The starting design is an 84-residue minibinder against Immunity protein 22 from the Terrabacteria group.

Target sequence: MSGTEHLQKHQIHVWVGTYTGDDDTWSHYFDQDEYGADCGFCTDTGMEWFDYDFFAEYNAGEVLKVEDVLLEVPFSEQFEDELFAACLQYGVKRATHCVSLMDFDGSAKPGQAYNQLVYVGAFKAMA

Starting sequence: VVEVTDEEFRAYFPSPRDQLAVAILRSQVARWAARHGVPFDPDQPFGHRNLRVARAFLEATAGDHRVRRWARRIDAFIEAVERR

In silico complex, binder last:
């Protein structure tokens, strides 16, 4: 059977914004190897653990139009218009970073900033 | 050069979770390759000559905690294939 015939519905959760900290502070926020559930991301979202294999991050290295940063979200071609509209709804027009997590089971409020990145919602993808 | 089919690559990572992880990585690598003008065959994302492109992508995103684990897994797979 091909991968297409086994596709299932998943949700991709997206955080996007302009991060002004350094790389070490960025890494520490997500570092479960050292901090476990006490890492910043887990603390802020209520997760005890998240799977790094379902986690994607992108640092553009410069401020770009948000739509150019959003291209790096896995499967974004399936929800491109919805994702962009959500970014505009929450006032995110330009960004340096995005983070996505497939099948996130924590808590995040749309429009709220987490590590300077705005949570813009969950988007359906077949994967 | 040792050629590996996509099926052989996926068989090396057989769990449903690993297959989802590979799909996520493939999506990212395809986007990265297109942006940088790097040849990448989206129909054969990791089972063949595209494996080195995936490695380059992982090194380019070195601040990603996933890079450490996937880089080691990709290297282990390449070594296993090269020993055949």
């Amino acid at each position: 059977m091909s991968g297409t015939e086994h596709l299932q519905k998943h949700q991709i959760h997206v955080w996007v914004g302009t991060y002004t900290g350094d790389d070490d502070t960025w890494s520490h926020y997500f570092d479960q190897d050292e901090y476990g559930a006490d890492c910043g991301f887990c603390t802020d979202t209520g997760m005890e653990w998240f799977d790094y294999d379902f986690f994607a991050e992108y640092n553009a290295g410069e401020v770009l139009k948000v739509e150019d940063v959003l291209l790096e979200v896995p499967f974004s071609e399936q929800f491109e218009d919805e994702l962009f509209a959500a970014c505009l709804q929450y006032g995110v027009k330009r960004a340096t970073h995005c983070v996505s997590l497939m099948d996130f089971d924590g808590s995040a409020k749309p429009g709220q900033a987490y590590n300077q990145l705005v949570y813009v919602g969950a988007f359906k993808a077949m994967a | 050069v040792v050629e590996v089919t996509d099926e052989e690559f996926r068989a090396y990572f057989p769990s449903p979770r690993d297959q989802l992880a590979v799909a996520i990585l493939r999506s990212q690598v395809a986007r990265w390759a297109a942006r940088h003008g790097v040849p990448f065959d989206p129909d054969q994302p990791f089972g063949h000559r595209n494996l080195r492109v995936a490695r380059a992508f992982l090194e380019a995103t070195a601040g990603d905690h996933r890079v450490r684990r996937w880089a080691r897994r990709i290297d282990a797979f390449i070594e296993a294939v090269e020993r055949r």

Every structure and binding outcome here is computed, and nothing has been measured.

The binder sits on the target through helices 2 and 4. On helix 2, Leu20, Ala23 and Ile24 cover a largely hydrophobic patch that includes target Phe54, Pro74, Phe75 and Met102, while Arg31 and Arg35 pair with target Glu77 and Glu72. On helix 4, His65 and Arg66 lie against target Tyr52. Arg17, Arg69 and Arg73 form salt bridges with an acidic loop carrying target Asp51 and Asp53.

Each mutant is made from the current lead, initially the starting design, and compared with it. Residues belong to the binder unless marked as the target's.

## Mutant 1

The binder with R35N/W70H is predicted to underperform the current lead. Asn35 makes only a hydrogen bond to target Glu72, where arginine makes a salt bridge. His70 still touches target Asp53 but lacks tryptophan's hydrogen bond, and Arg69 loses its bridge to the same aspartate. Poorer pairing with either acid could explain the decline.

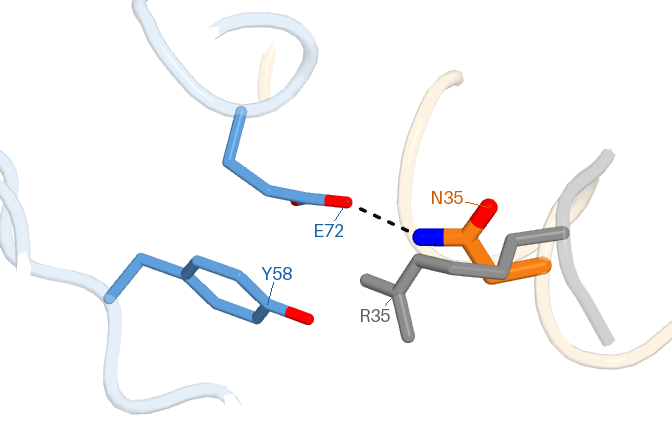
R35N beside target Tyr58 and Glu72, with the old side chain gray, the new one orange and target residues blue. Dashes in these pictures mark polar contacts in a single prediction; some don't hold up in repeat predictions, and the text doesn't count them.

## Mutant 2

For S27D/E59R/H65R, predicted affinity is down. Arg65 gains a salt bridge to target Asp31 but gives up histidine's packing against target Phe30 and Tyr52. Asp27 keeps serine's contacts while bringing a negative charge near target Glu77, and position 59 stays clear of the interface. Arg73 also loses its bridge to target Asp53, so there are several possible causes.

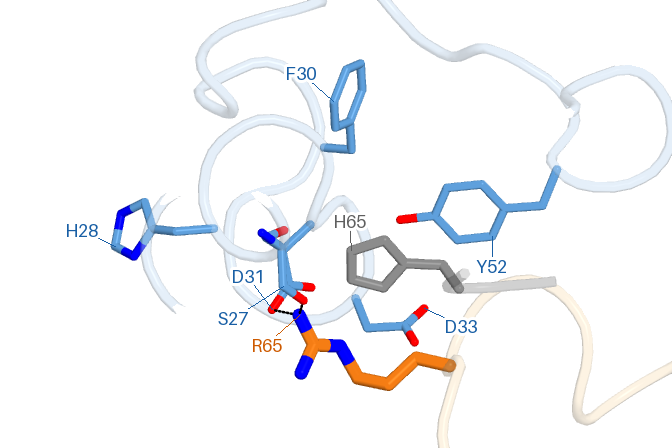
H65R among target Ser27, Phe30, Asp31 and Tyr52.

## Mutant 3

The I24L/S27D/R66Q variant's affinity is predicted to rise above that of the current lead, which it replaces. Leu24 covers the same hydrophobic residues as isoleucine, and Asp27 retains the hydrogen bond to the backbone of target Phe75. Gln66 rests against target Tyr52 and Phe55, without arginine's backbone hydrogen bond. Leu20 now reaches target Met102, and Arg31 adds a bond to the backbone of target Val73. Helix 2 may be better seated, though no single mutation can be credited.

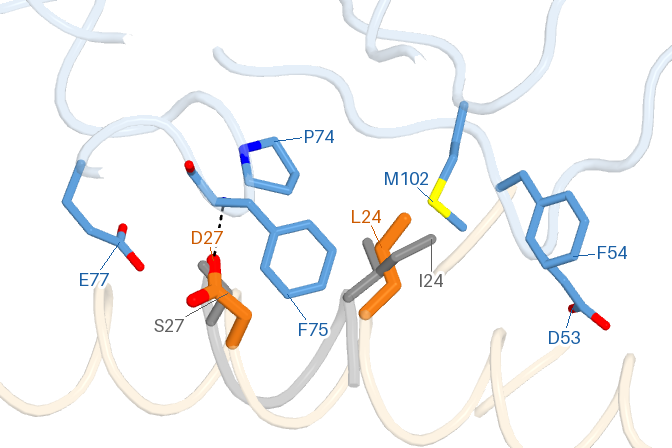
I24L and S27D with target Phe54, Pro74, Phe75, Glu77 and Met102.

## Mutant 4

For the A34R/H65R variant, the modelled strength of binding persists, and the lead is unchanged. New salt bridges join Arg34 to target Glu72, Arg65 to target Asp31 and Arg68 to target Asp33. Position 65, however, loses its contact with target Phe30 and its backbone hydrogen bond with target Glu57. The gains and losses may cancel.

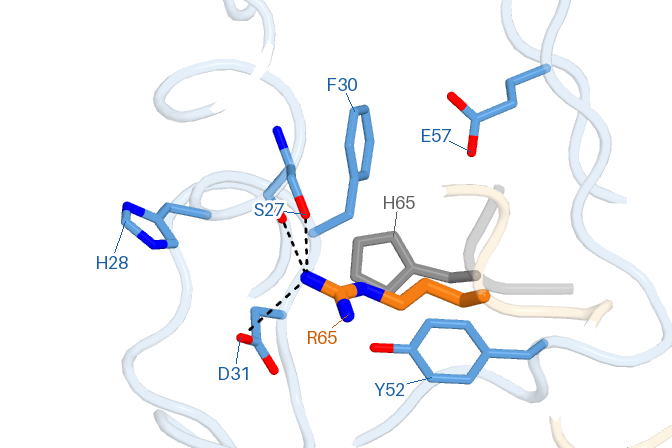
H65R with target Phe30, Asp31, Tyr52 and Glu57.

## Mutant 5

With H65R/Q66R present, the binder's hold on the target is expected to loosen. Arg65 again bridges to target Asp31 at the expense of contacts with target Phe30 and Glu57. Arg66 stays against target Tyr52 but touches target Asp53 in place of Phe55. Extra positive charge seems a poor exchange for the fit of histidine and glutamine, even on this acidic surface.

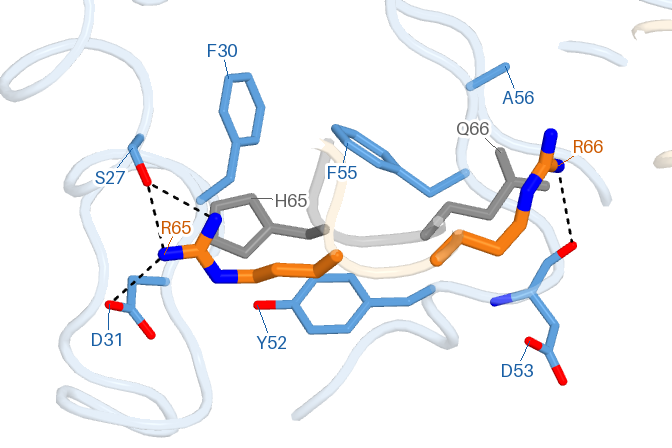
H65R and Q66R near target Phe30, Asp31, Tyr52, Asp53 and Phe55.

## Mutant 6

The predicted effect of A21G/R69K is weaker binding. Without alanine's methyl group, Gly21 hardly reaches target Asp53 and Phe54, and glycine also tends to destabilize helices. Lys69 pairs with both target Asp51 and Asp53 but no longer lies against target Tyr52. Lost packing may outweigh the added polar contacts, which include a hydrogen bond from Trp70 to target Asp53.

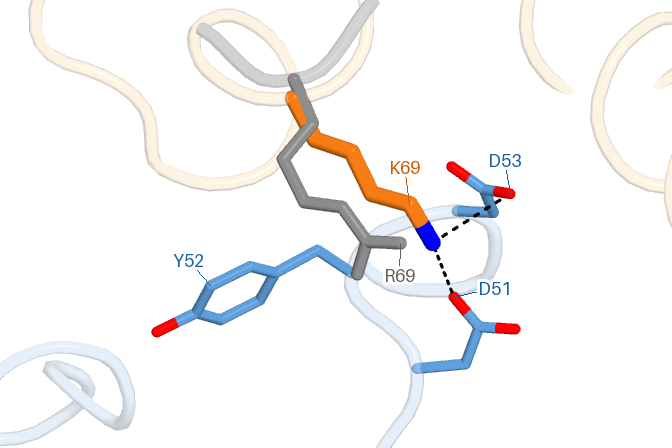
R69K beside target Asp51, Tyr52 and Asp53.

## Mutant 7

The binder with R35K/R73Q falls short of the current lead in predicted binding. Lys35 gives up the salt bridge to target Glu72 for hydrogen bonds to target Tyr58 and the backbone of target Asp68. The shorter, neutral Gln73 loses the bridge to target Asp53 and finds no other partner. Removing these charge pairs is a plausible cause.

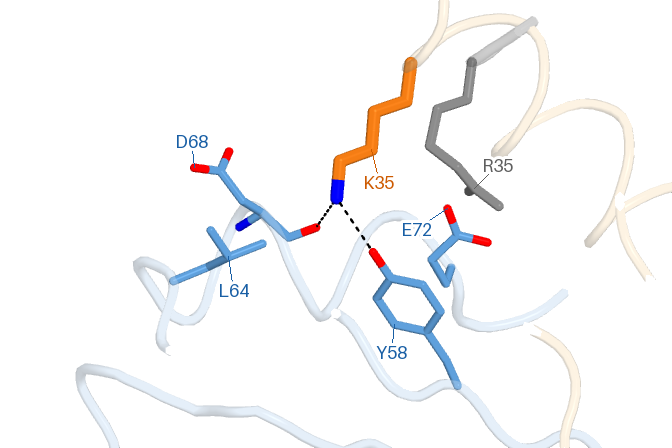
R35K with target Tyr58, Leu64, Asp68 and Glu72.

## Mutant 8

With P45D/D64S, computed affinity is up, and this mutant becomes the current lead. Asp64 holds a negative charge close to target Glu57, whereas Ser64 removes that repulsion and offers a hydrogen bond. Position 45 has no lasting target contact before or after. The serine is therefore the likelier source of the gain, although the mutations are not tested separately.

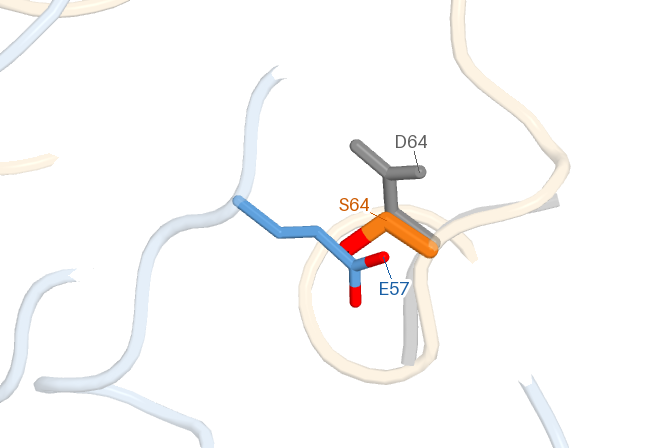
D64S next to target Glu57.

## Mutant 9

The D27L/R31M variant's predicted affinity sinks far below the current lead's. Met31 touches target Glu72 and Pro74, but cannot reproduce arginine's salt bridge to target Glu77 or its hydrogen bonds to target Ser76 and the backbone of target Leu71 and Val73. Leu27 loses the bond to the backbone of target Phe75. This edge of the hydrophobic patch appears to need polar partners.

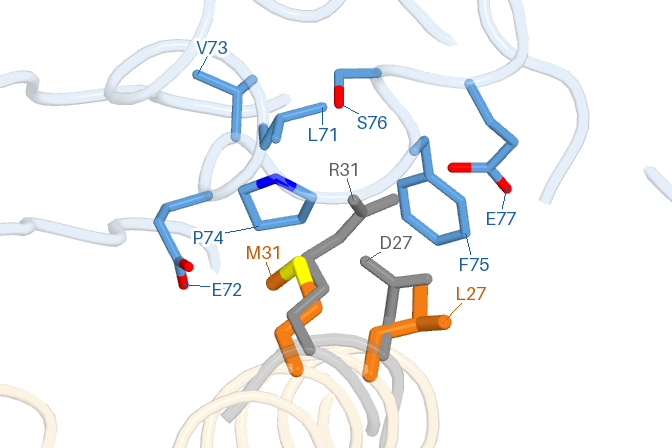
R31M and D27L along the target stretch from Leu71 to Glu77.

## Mutant 10

For R17H/Q19I, the computed strength of binding is about the same, so neither mutation is kept. His17 replaces the salt bridge to target Asp51 with hydrogen bonds to target Asp51 and Asp53, and still leans on target Phe54. That looks like an even trade. Neither residue at position 19 engages the target consistently.

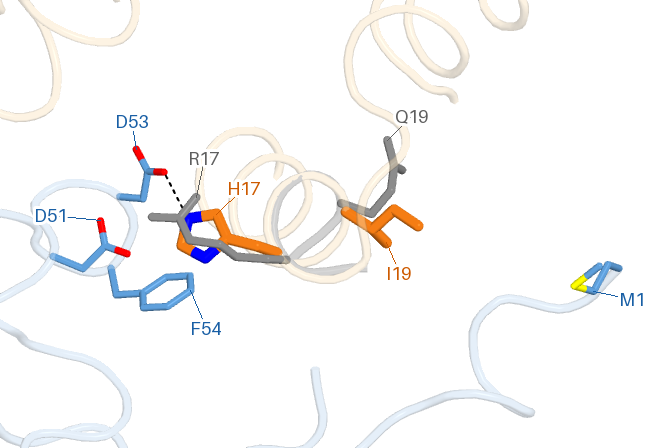
R17H and Q19I with target Met1, Asp51, Asp53 and Phe54.

## Mutant 11

With D27W/Q28Y/W70H in place, the binder's hold is predicted to loosen sharply. Trp27 spreads across target residues Glu72 to Phe75 and bonds to target Glu77, but loses the backbone hydrogen bond to target Phe75. Tyr28 and His70 only graze the target, like the residues they replace. The binder shifts, separating Leu20 from target Ala127 and Ala21 from target Asp53, which suggests that the added bulk on helix 2 fits poorly.

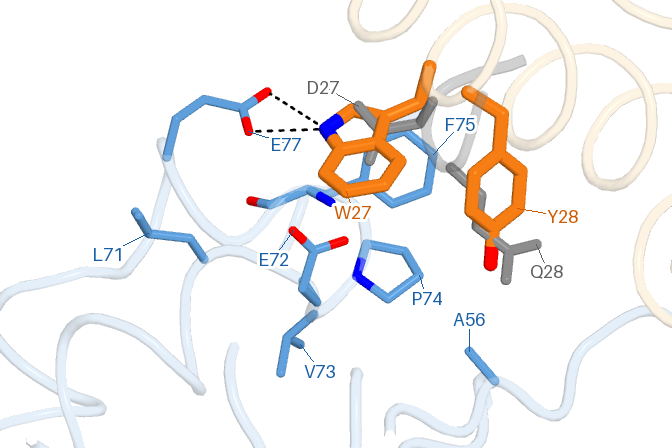
D27W and Q28Y near target Ala56, Glu72, Pro74, Phe75 and Glu77.

## Mutant 12

R35K/R73K is expected to make binding neither stronger nor weaker, and the lead stands. Both lysines preserve the arginines' salt bridges, Lys35 with target Glu72 and Lys73 with target Asp53. The contrast with mutant 7 suggests that positive charge at position 73 matters. The comparison is imperfect, because that mutant comes from an earlier lead and its Lys35 also misses the bridge.

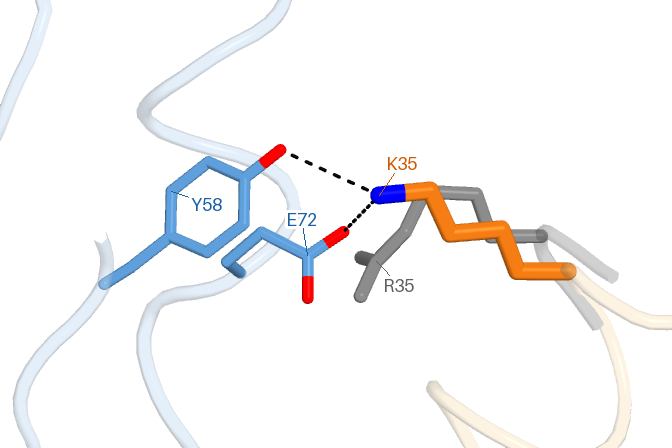
R35K beside target Tyr58 and Glu72.

## Mutant 13

The binder with D27S/Q66R, which restores two starting residues, is predicted to bind less well than the current lead. Ser27 removes the like charge near target Glu77, and Arg66 regains its bond to the backbone of target Phe55, so the direct contacts do not explain the result. The cost may fall on their neighbors: Arg31 loses its bond to the backbone of target Val73, and His65 its bond to the backbone of target Ser27.

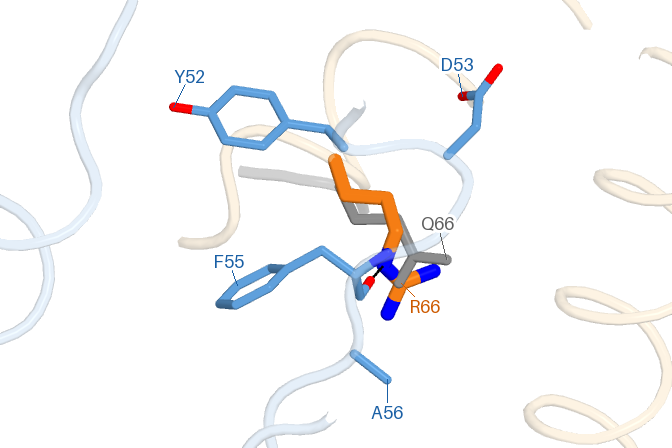
Q66R with target Tyr52, Asp53, Phe55 and Ala56.

## Mutant 14

For R17I/L24K/Q66R, predicted affinity is down by a large margin. The mutant cannot be placed reliably on the target, so only the old contacts offer clues. Lys24 would put a charge where leucine nestles among target Phe54, Pro74, Phe75 and Met102, and burying an unpaired charge is costly. Ile17 could not keep the salt bridge to target Asp51, and Arg66 may contribute too.

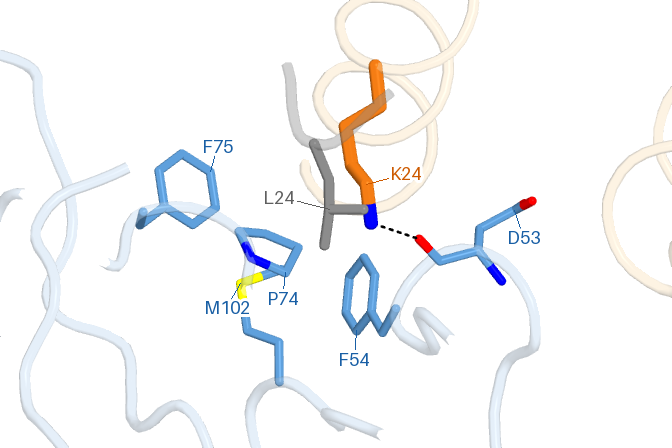
L24K with target Phe54, Pro74, Phe75 and Met102.

## Mutant 15

The Q19R/R55L variant's modelled affinity stays level with the current lead's, and the mutations are not carried forward. Neither position makes a stable contact with the target in either form, which probably explains why changing their charges has so little effect.

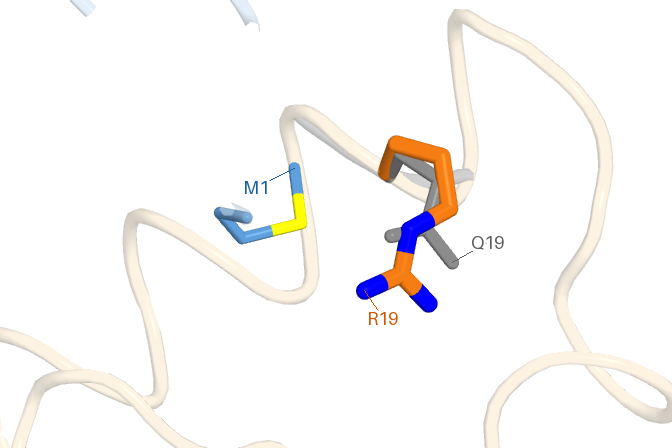
Q19R with target Met1.

## Mutant 16

For the D27S/Q66K/R73L variant, the predicted strength of binding shrinks greatly. Leu73 abandons the salt bridge to target Asp53. Ser27 keeps its bond to target Phe75, but Arg31 and His65 lose the same backbone bonds as in mutant 13. New bonds from Lys66 to the backbone of target Asp53 and Phe55 evidently do not compensate. The steeper drop points toward position 73, though the residue at 66 also differs.

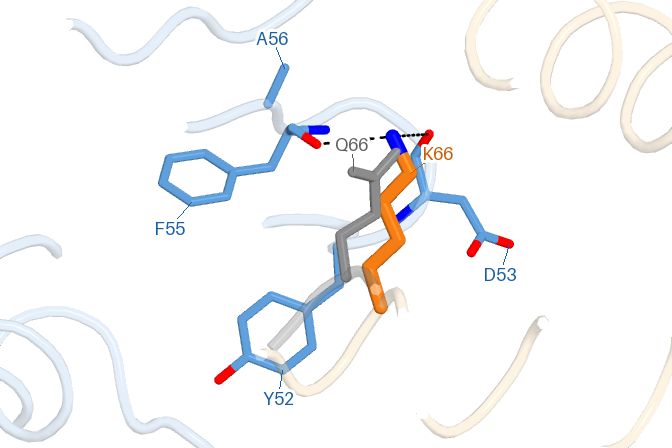
Q66K beside target Tyr52, Asp53, Phe55 and Ala56.

## Mutant 17

With L24M/R52P present, the binder's hold is expected to tighten, making this the current lead. Met24 keeps all of leucine's partners, and its longer, flexible side chain also reaches target Phe55 and Ala56. Arg31 gains contact with target Phe75, and Gln66 bonds to the backbone of target Asp53. Fuller packing at position 24 is the simplest explanation. Pro52 lies outside the interface in helix 3, but an indirect effect cannot be excluded.

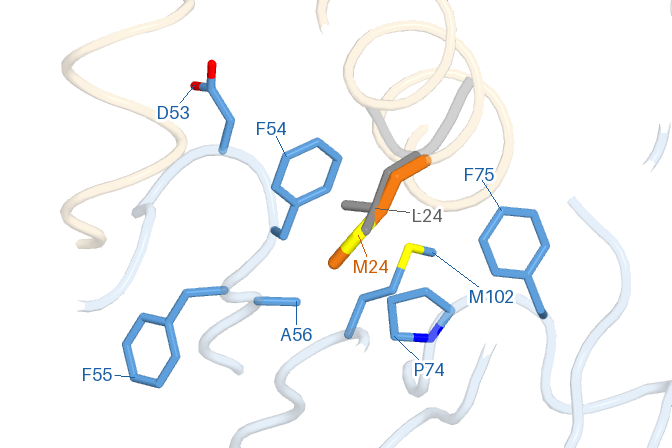
L24M among target Phe54, Phe55, Ala56, Pro74, Phe75 and Met102.

## Mutant 18

The computed effect of M24A/R69Y is much weaker binding. No dependable bound arrangement emerges. Alanine is presumably too small to cover the hydrophobic surface that methionine occupies, and tyrosine cannot replace the salt bridges from Arg69 to target Asp51 and Asp53. Either loss could be serious.

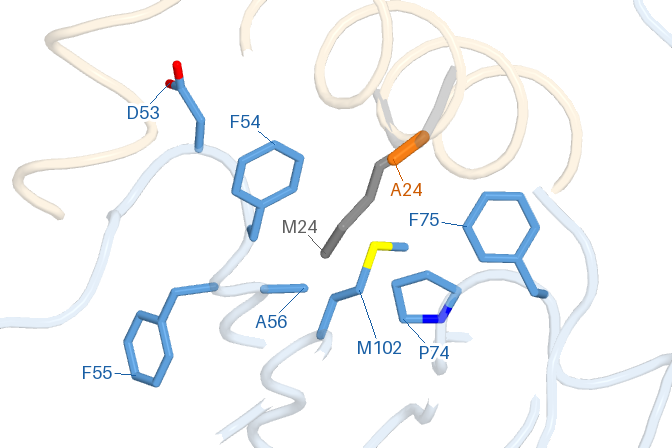
M24A, laid onto the earlier design's pose, with target Phe54, Phe55, Ala56, Pro74, Phe75 and Met102.

## Mutant 19

The binder with R17K/H65K/R69D is predicted to underperform the current lead. Asp69 gives up the salt bridges to the acidic loop and sets a like charge beside target Asp53, probably the main penalty. Lys17 keeps its bridge to target Asp51 but not to target Asp53. Lys65 retains many of histidine's contacts, though it loses target Asp31 and the hydrogen bond to target Tyr52.

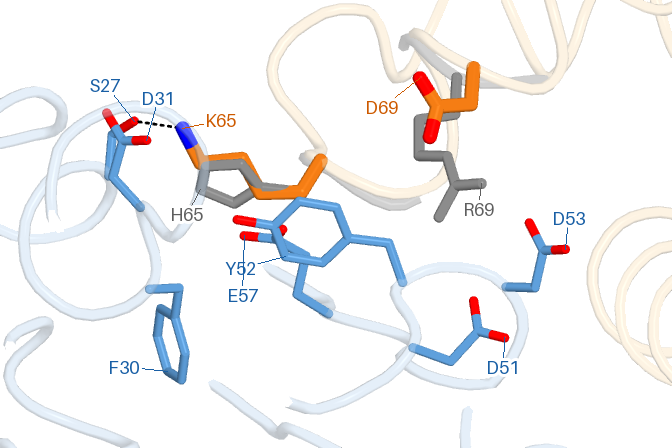
H65K and R69D with target Phe30, Asp31, Asp51, Tyr52 and Asp53.

## The final design

The best design overall is mutant 17, which is predicted to bind far better than the start. It carries I24M/S27D/P45D/R52P/D64S/R66Q, accumulated through mutants 3, 8 and 17.

Final sequence: VVEVTDEEFRAYFPSPRDQLAVAMLRDQVARWAARHGVPFDPDQDFGHRNLPVARAFLEATAGSHQVRRWARRIDAFIEAVERR

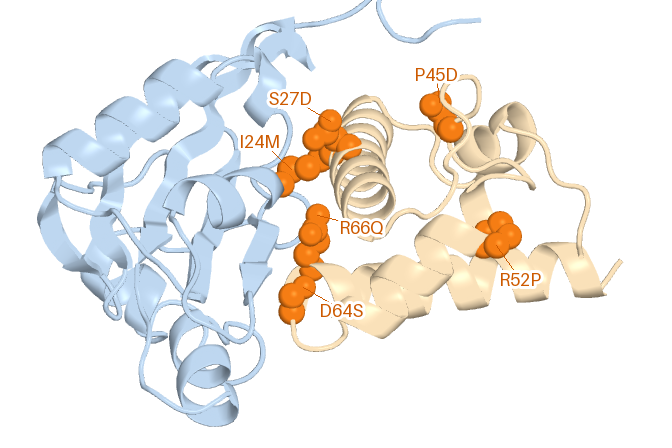
The final complex, with the target pale blue, the binder pale orange and side chains that differ from the start as orange spheres.

## What this target wants

The predictions favor a sizeable nonpolar side chain at position 24, supported by Leu20 and Ala21, over the patch around target Phe54. The best design uses methionine, while the combinations containing lysine or alanine there fare far worse. At the edge of the patch, they favor Arg31 for its polar network and a small hydrogen-bonding residue at 27. Aspartate is accepted there despite nearby target Glu77, whereas leucine and tryptophan accompany large predicted losses.

Around target Asp51 and Asp53, the predictions favor Arg69, arginine or lysine at 73, and arginine or histidine at 17. Positive charge does not help everywhere, however: His65 and Gln66 are the preferred pair beside target Tyr52, and no mutant that puts arginine or lysine at either position improves on its lead. Neutral Ser64 appears to suit target Glu57.

Since every mutation is tested in combination, these preferences are inferences. They argue against a charged or tiny residue at 24, bulk at 27, a nonpolar residue at 31, acids at 64 or 69, and loss of the positive charge at 73.